The target is a stress responsive protein from Thalassospira.

Target sequence: MIRHIVLLQIPSYTDPAEVETMIRQLEQAALAVPGALAFCGGAKLPGSGLSQGFTHAVNIDFVDEAARDTYLAELDRDRVGGRLSEMTEGGLGGILIMNINIDNISAPQKGTVKKPQLRWE

Starting nanobody, numbered sequentially along the chain: EVQLAESGGGLVEPGGSLRLSCAASGRSFSDLEIGWGRQAPGKQRELVATITGRGRTNYVDSVKGRFTISRDNAKNTVYLQMNSLKPEDTAVYYCNAMSLGYTGGIPQSWGQGTQVTVSS

The predicted pose of the binder on its target:
Amino acid sequence: MIRHIVLLQIPSYTDPAEVETMIRQLEQAALAVPGALAFCGGAKLPGSGLSQGFTHAVNIDFVDEAARDTYLAELDRDRVGGRLSEMTEGGLGGILIMNINIDNISAPQKGTVKKPQLRWE
Amino acid sequence: EVQLAESGGGLVEPGGSLRLSCAASGRSFSDLEIGWGRQAPGKQRELVATITGRGRTNYVDSVKGRFTISRDNAKNTVYLQMNSLKPEDTAVYYCNAMSLGYTGGIPQSWGQGTQVTVSS
């Protein structure tokens, strides 16, 4: 399994509706691919100090590299990369992509995710 | 698919100028981001300048104010005007279409390039 991680540097002046539309286009392209296992994407949460100027993330899990490559080929066919780079800082220079193998995911032994608790602000 | 060919390299004295051309064939490139990169002997390839389909430009600091990237979509051509050339600019220069889907990610496919040599 492949985790396809995309980080985006989107300027603060960008219309949030435009970003949402782009993220939905990426989601629609992923959902059309046999072997796309999961999609999520959105704006970074406030208060992060180590973001390096990245403002949004998209994550797609694929069964294999062939499924990931099918997705990227469809984005290229539809010229989505060009539309995405029009909204990022420095064009494609504002996009960071990392792919990792996730066949051996470690899980918590208890397997229960705690809900966030209210903390001091 | 878009095929790109570089031209316009040569030998020039320090302080001189060259204009590189990146001509596209096949599909129109008017909605693609195009980049110029360079590789000096024994160095890693570095991106130098980019231009989006709508004409937004970006430059590395070492060439800001000296290099200008431009595009002529009617001719399917991107240019790199290089002024005030320095010996440090000596490299093979490559253009590439910057696409997420090209070769499974940020494009890593570079052609033959065009040699730029700046020497006294």

Nothing here is measured in a lab: the structures and the effect of every change are computed predictions.

## Candidate 1

The replacements are R27S+S28T+G53T. In the binder's CDR1, R27 lies near the like-charged target R79, and the S28 backbone hydrogen-bonds to that arginine. In CDR2, the G53 backbone hydrogen-bonds to target E86.

Once these are in place, the binder is predicted to hold the target more loosely, and no reliable pose emerges. Threonine may crowd the turn at position 53, though no single replacement can be blamed. The starting design remains the parent sequence.

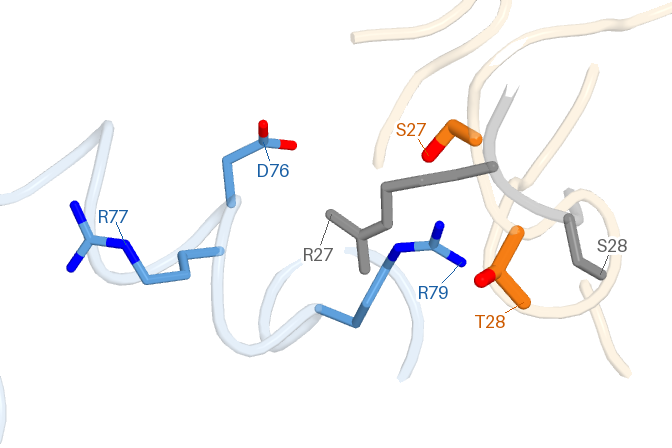
R27S and S28T overlaid on the parent pose near target D76, R77 and R79, with old side chains gray, new ones orange and target residues blue. Each close-up shows one of several predicted models, with close polar atoms joined by dashes; the text goes by what most predictions agree on, which may be fewer bonds.

## Candidate 2

In D31Y+T52Y+G104E+I106M, the binder gives up D31, which forms a salt bridge with target R79, and T52, which hydrogen-bonds to target E86. The two CDR3 residues have no lasting contacts.

Due to these replacements, the predicted interaction is undermined, and the binder's placement becomes uncertain. Bulky tyrosines may be poor substitutes for two small polar partners of charged residues.

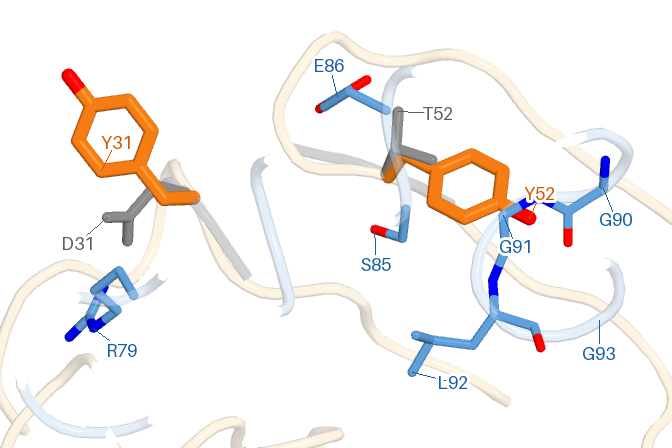
T52Y and D31Y overlaid on the parent pose near target R79, E86 and L92.

## Candidate 3

Next comes S28E+E33Y+R56H+S99K. All four original binder residues hydrogen-bond to the target: S28 to R79, E33 to S85 and the L92 backbone, R56 to the backbone of S85, E86 and T88, and S99 to D76.

Our model suggests that this set hinders recognition of the target. It yields no dependable structure, perhaps because so many polar links are disturbed together.

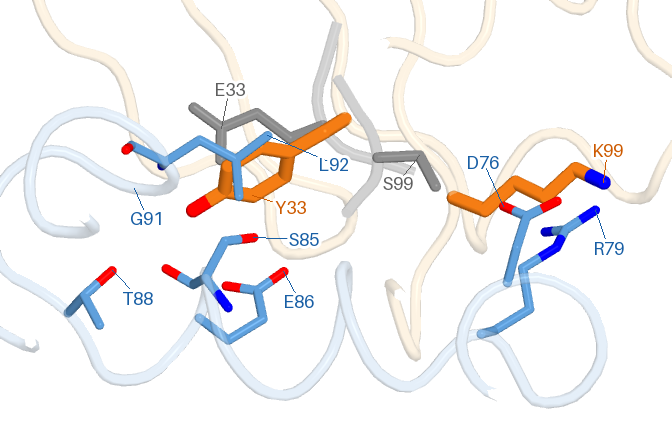
E33Y and S99K overlaid on the parent pose near target D76, S85 and L92.

## Candidate 4

This candidate is I34M+R54L+T57A+S99R. Binder R54 rests against target E86 and bonds to it through the backbone, while binder S99 hydrogen-bonds to target D76. I34 and T57 make no stable contact.

For this variant, binding to the target probably improves, and it becomes the parent sequence. Binder L54 keeps both E86 contacts, so a positive charge seems unnecessary there. Binder R99 now forms a salt bridge with D76, a plausible source of the gain, though it is not tested alone. Elsewhere, binder R27 moves away from the repelling target R79, while S28 and L32 lose their contacts with it.

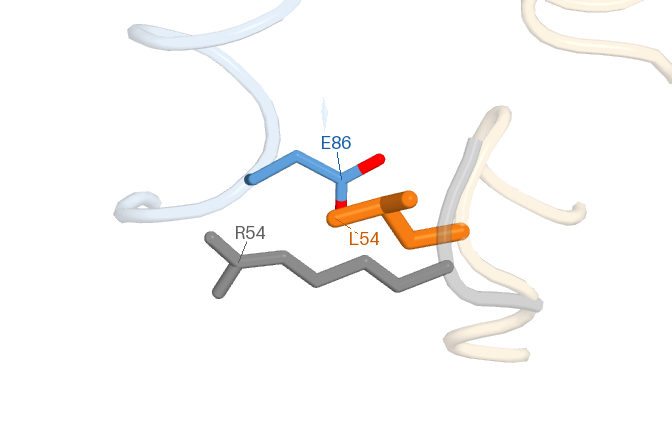
R54L beside target E86.

## Candidate 5

L100I+Y102G+P107A alters the binder's CDR3. L100 lies against target G81 and I97, Y102 contacts target A73 and hydrogen-bonds to D76, and P107 has no regular partner.

The predicted grip on the target tightens greatly, and all three replacements are carried forward. Binder I100 sits against target G81 and L92, while G102 only grazes target D69 and L72. The binder's G104 backbone gains hydrogen bonds to target D69 and N99, and I106 meets target I97. Trading a ring for a flexible glycine may let the loop settle closer, although the three replacements share the credit.

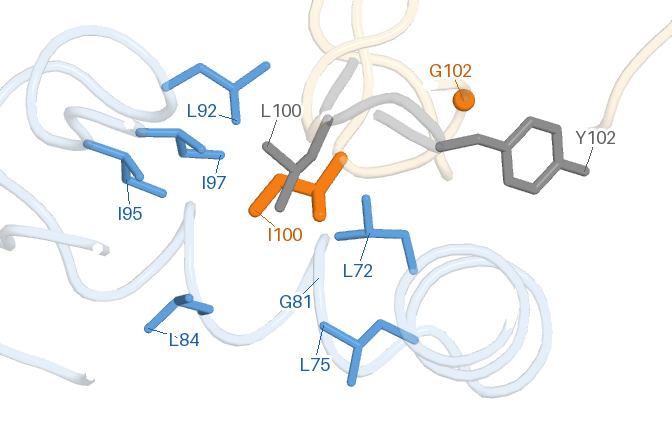
L100I and Y102G near target L72, G81, L92 and I97.

## Candidate 6

The replacements are R27M+G101K+T103I. In the current parent sequence, R27 forms a salt bridge with target D76. Binder G101 brushes target L72 and D76, and T103 brushes target R68 and D69.

What happens to predicted binding is that it goes down. Binder I103 reaches the target's hydrophobic V6, L26, Y71 and L75, and its backbone bonds to target H4. However, M27 loses the salt bridge, K101 hardly meets D76, and binder G104 loses both backbone bonds. The new burial apparently fails to repay those losses.

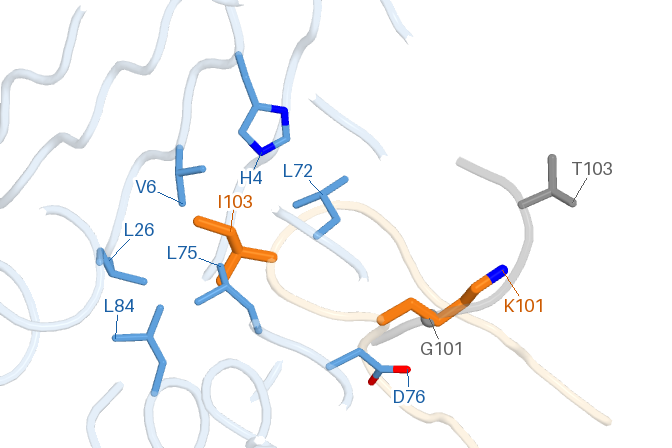
T103I and G101K near target H4, V6, L26, L75 and D76, with the parent binder overlaid on the new pose.

## Candidate 7

R99Q+G101R+I106L changes three CDR3 residues. Binder R99 pairs with target D76, G101 lightly touches target L72 and D76, and I106 rests on target I97.

Once these are introduced, the binder is expected to bind more loosely. Q99 has no stable contact, L106 just grazes target L92, and R101 takes over the salt bridge to D76. Binder R27 loses its own bridge, and the G104 backbone bonds disappear again. Supplying the charge from another position may pull the loop out of place.

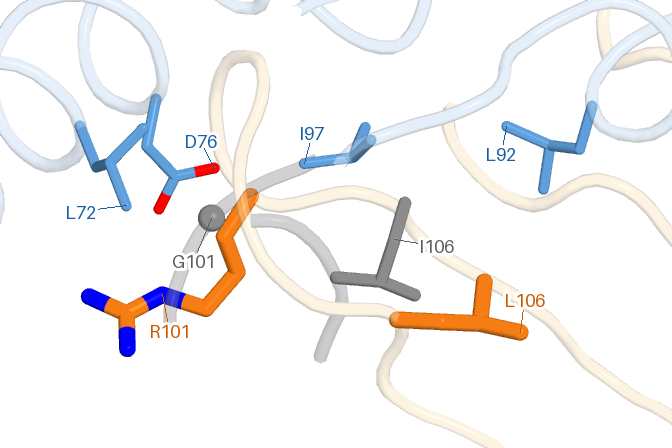
G101R and I106L near target L72, D76, L92 and I97.

## Candidate 8

G105A adds a methyl group to a CDR3 glycine that only skims target L72 and I97.

Due to G105A, the modelled interaction is undermined. Binder A105 now lies against I97, while binder I106 loses contact with it. That exchange does not clearly explain the decline; the loop may need the backbone freedom of glycine here.

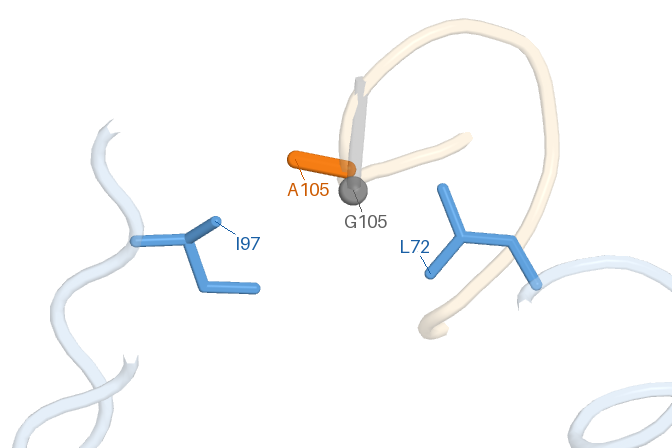
G105A near target L72 and I97.

## Candidate 9

N58D puts a negative charge on a CDR2 residue that lies against target G90.

Our model suggests that N58D hinders recognition of the target. Binder D58 keeps the G90 contact, but nearby R56 no longer rests against target E86. Asparagine's neutral amide may suit this edge of the interface better than a carboxylate of similar shape.

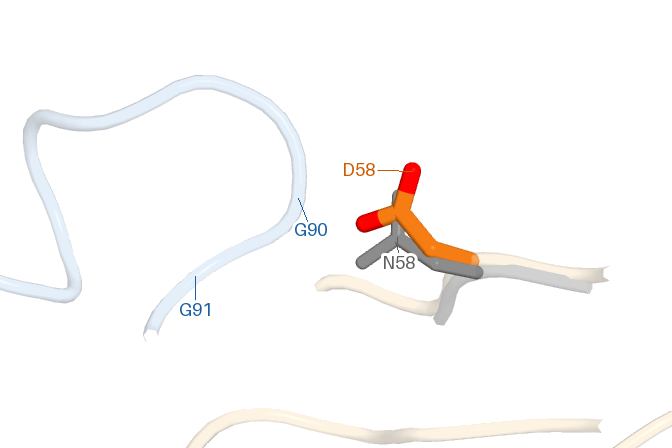
N58D beside target G90 and G91.

## Candidate 10

R99P replaces the CDR3 arginine that forms a salt bridge with target D76.

For the R99P variant, binding probably deteriorates sharply, and no credible pose remains. Proline removes the charge and also constrains the backbone at the base of the loop, so either effect could be responsible.

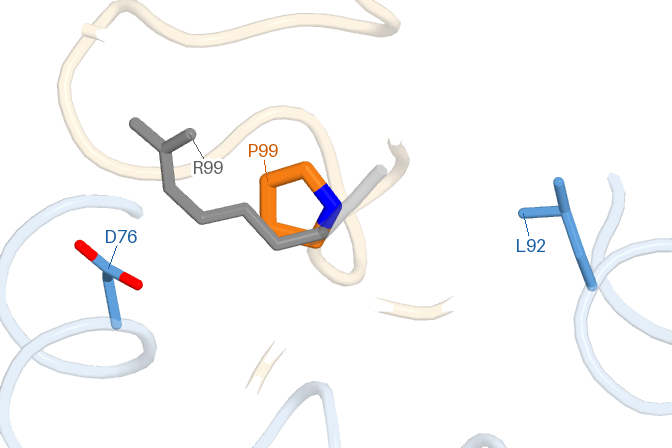
R99P near target D76 and L92.

## Candidate 11

The replacements are L54Q+T103H+G104S. Binder L54 contacts target E86 and bonds to it through the backbone. T103 skims target R68 and D69, and the G104 backbone bonds to target D69 and N99.

The variant's computed grip on the target loosens. Binder Q54 preserves the E86 contacts and H103 gains hydrogen bonds to R68 and D69, but S104 keeps only the bond to N99. A side chain at 104 may disturb the turn, though that replacement is not isolated.

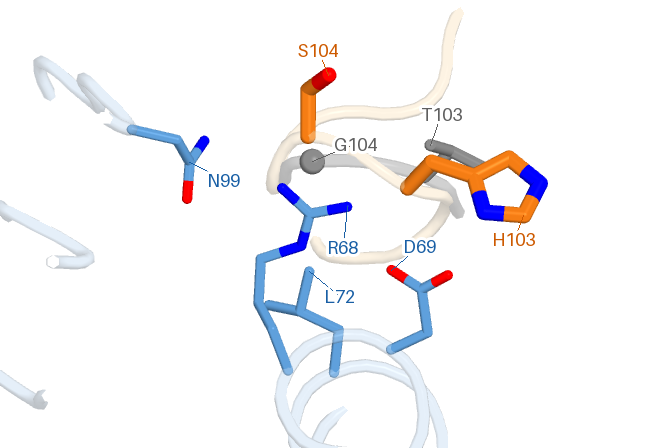
G104S and T103H near target R68, D69, L72 and N99.

## Candidate 12

R27P+L54P+G104L touches every CDR. Binder R27 pairs with target D76, while L54 and G104 make backbone bonds, the first to target E86 and the second to target D69 and N99.

What happens to predicted binding is that it goes down steeply, leaving no trustworthy pose. Proline lacks a backbone NH and leucine cannot turn as freely as glycine, so several anchors may fail at once.

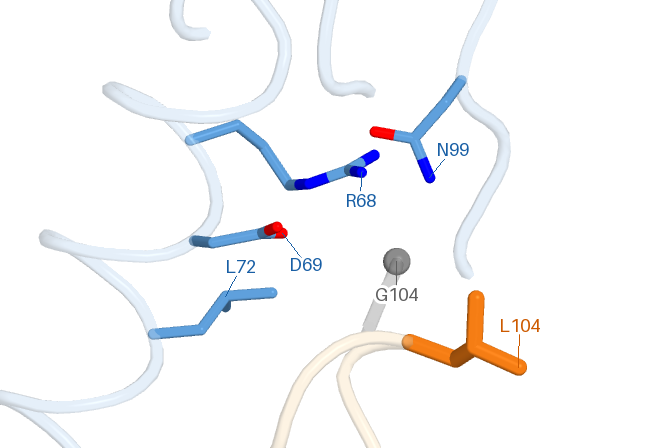
G104L near target R68, D69, L72 and N99.

## Candidate 13

In D31F+E33F+I100K, binder D31 starts out paired with target R79. E33 lies along target G91 and L92 and bonds to the L92 backbone, and I100 contacts target G81 and L92.

Once these are made, the binder is predicted to bind far more loosely, with no well-defined placement. The likely trouble is mismatched chemistry: nonpolar rings replace polar partners, and a charge is directed at a nonpolar patch.

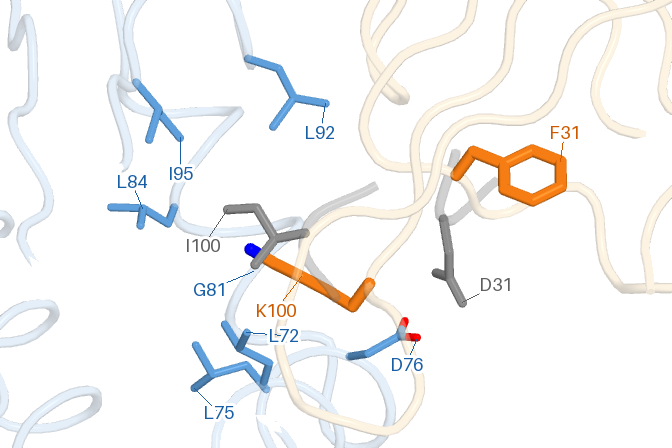
I100K and D31F overlaid on the parent pose near target L75, G81, L84 and L92.

## Candidate 14

S28T is now tried alone, at a CDR1 position that just brushes target R79.

With S28T, the predicted interaction is essentially undisturbed, and the parent sequence keeps its serine. Binder T28 makes the same faint contact, so the added methyl seems to have room. This hints that the other replacements caused the decline in candidate 1, although that had a different parent sequence.

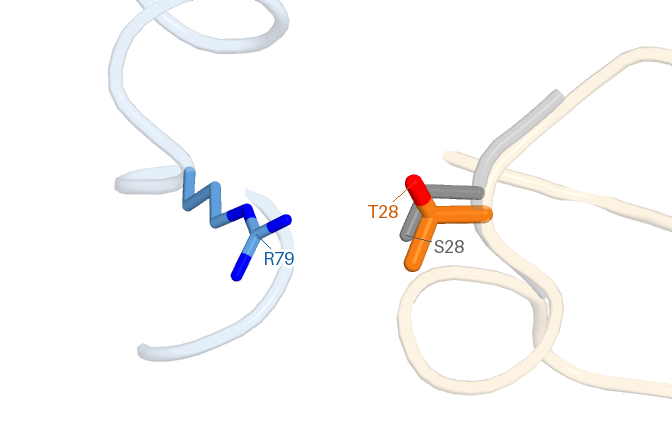
S28T beside target R79.

## Candidate 15

The replacements are R27N+R99P+G102D+T103V. Both binder arginines form salt bridges with target D76. G102 grazes target D69 and L72, and T103 grazes target R68 and D69.

Our model suggests that this combination severely hinders recognition, and it cannot place the binder with confidence. R99P alone does as much in candidate 10, so little can be inferred about the other three.

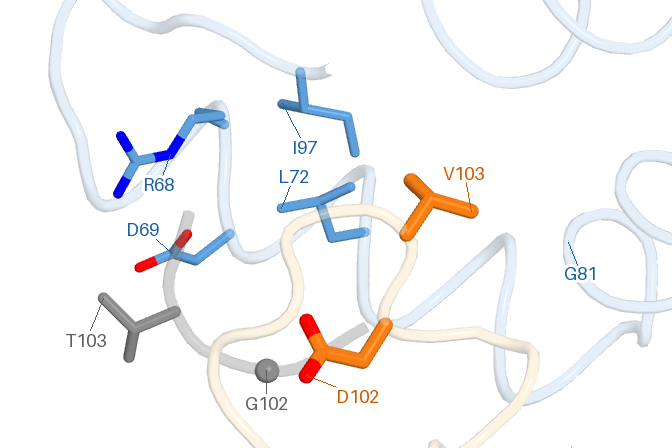
T103V and G102D overlaid on the parent pose near target R68, D69 and L72.

## Candidate 16

I106L, previously part of candidate 7, is tried alone. Binder I106 rests against target I97.

For the I106L variant, binding probably improves, and it becomes the parent sequence. Binder L106 leaves I97 and only brushes target L92, so the contacts do not explain the gain. Leucine's different branching may suit the loop's shape. The decline in candidate 7 therefore likely comes from R99Q, G101R or both.

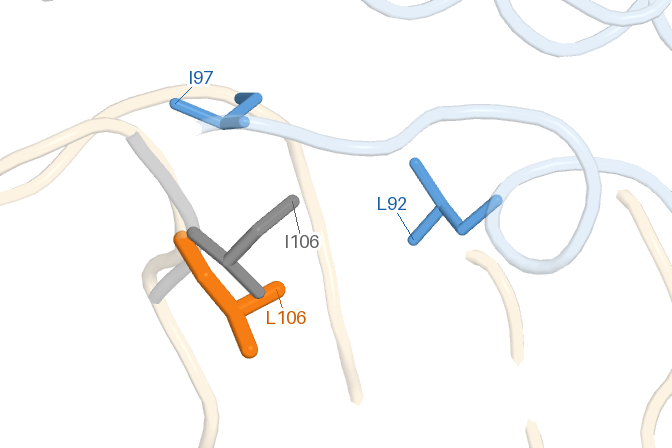
I106L near target L92 and I97.

## Candidate 17

N58L puts a hydrophobic side chain at the CDR2 position facing target G90.

The expected grip of the N58L variant loosens. Binder L58 still lies against G90, so contacts again offer no explanation. Since aspartate also fares worse, this position may prefer a side chain that is polar but uncharged.

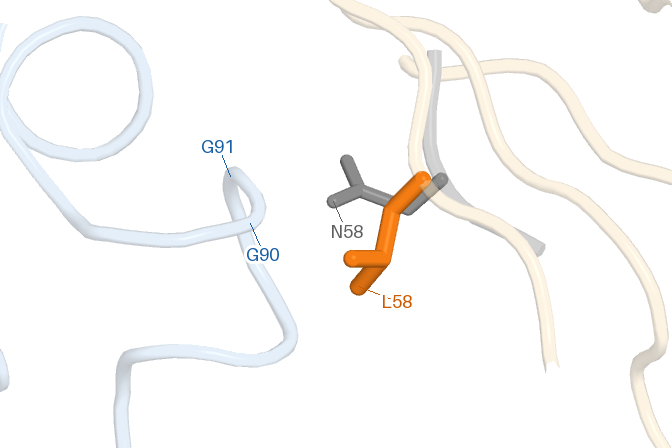
N58L beside target G90 and G91.

## What the predictions favor

The best design is candidate 16, which carries I34M+R54L+T57A+S99R+L100I+Y102G+I106L+P107A. It has a confidently modelled interface and is predicted to bind far better than the start.

Final sequence: EVQLAESGGGLVEPGGSLRLSCAASGRSFSDLEMGWGRQAPGKQRELVATITGLGRANYVDSVKGRFTISRDNAKNTVYLQMNSLKPEDTAVYYCNAMRIGGTGGLAQSWGQGTQVTVSS

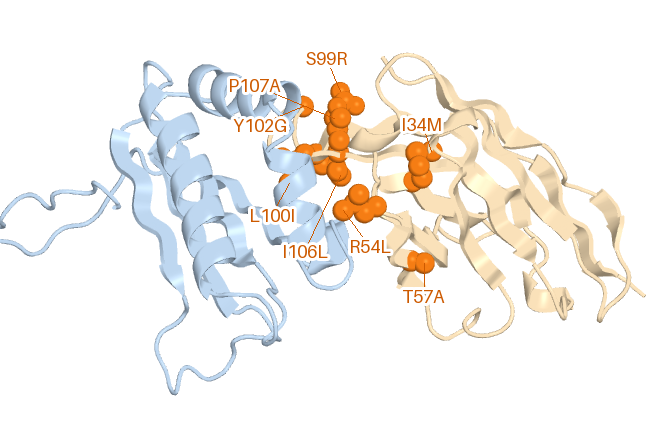
The final complex, with the target pale blue, the binder pale orange and the side chains that differ from the start as orange spheres.

The predictions favor complementary charges on the target's helical face: binder R27 and R99 against target D76, and binder D31 against target R79. Target E86 is held by the binder's T52 hydroxyl, the backbone of G53 and L54, and the side chain of R56.

Around target G81 and L92, the favored design offers nonpolar side chains, binder M98 and I100, while E33 bonds to the L92 backbone. Against target G90, asparagine at binder position 58 does better than aspartate or leucine.

In CDR3, the predictions favor leucine at 106 and a glycine-rich tip that lets the G104 backbone reach target D69 and N99. They disfavor proline at binder position 99 and alanine at 105. On the weaker evidence of combined replacements, also avoid aromatic rings at 31, 33 and 52, a charge at 100, and larger side chains at 101, 103 and 104, even where these add contacts.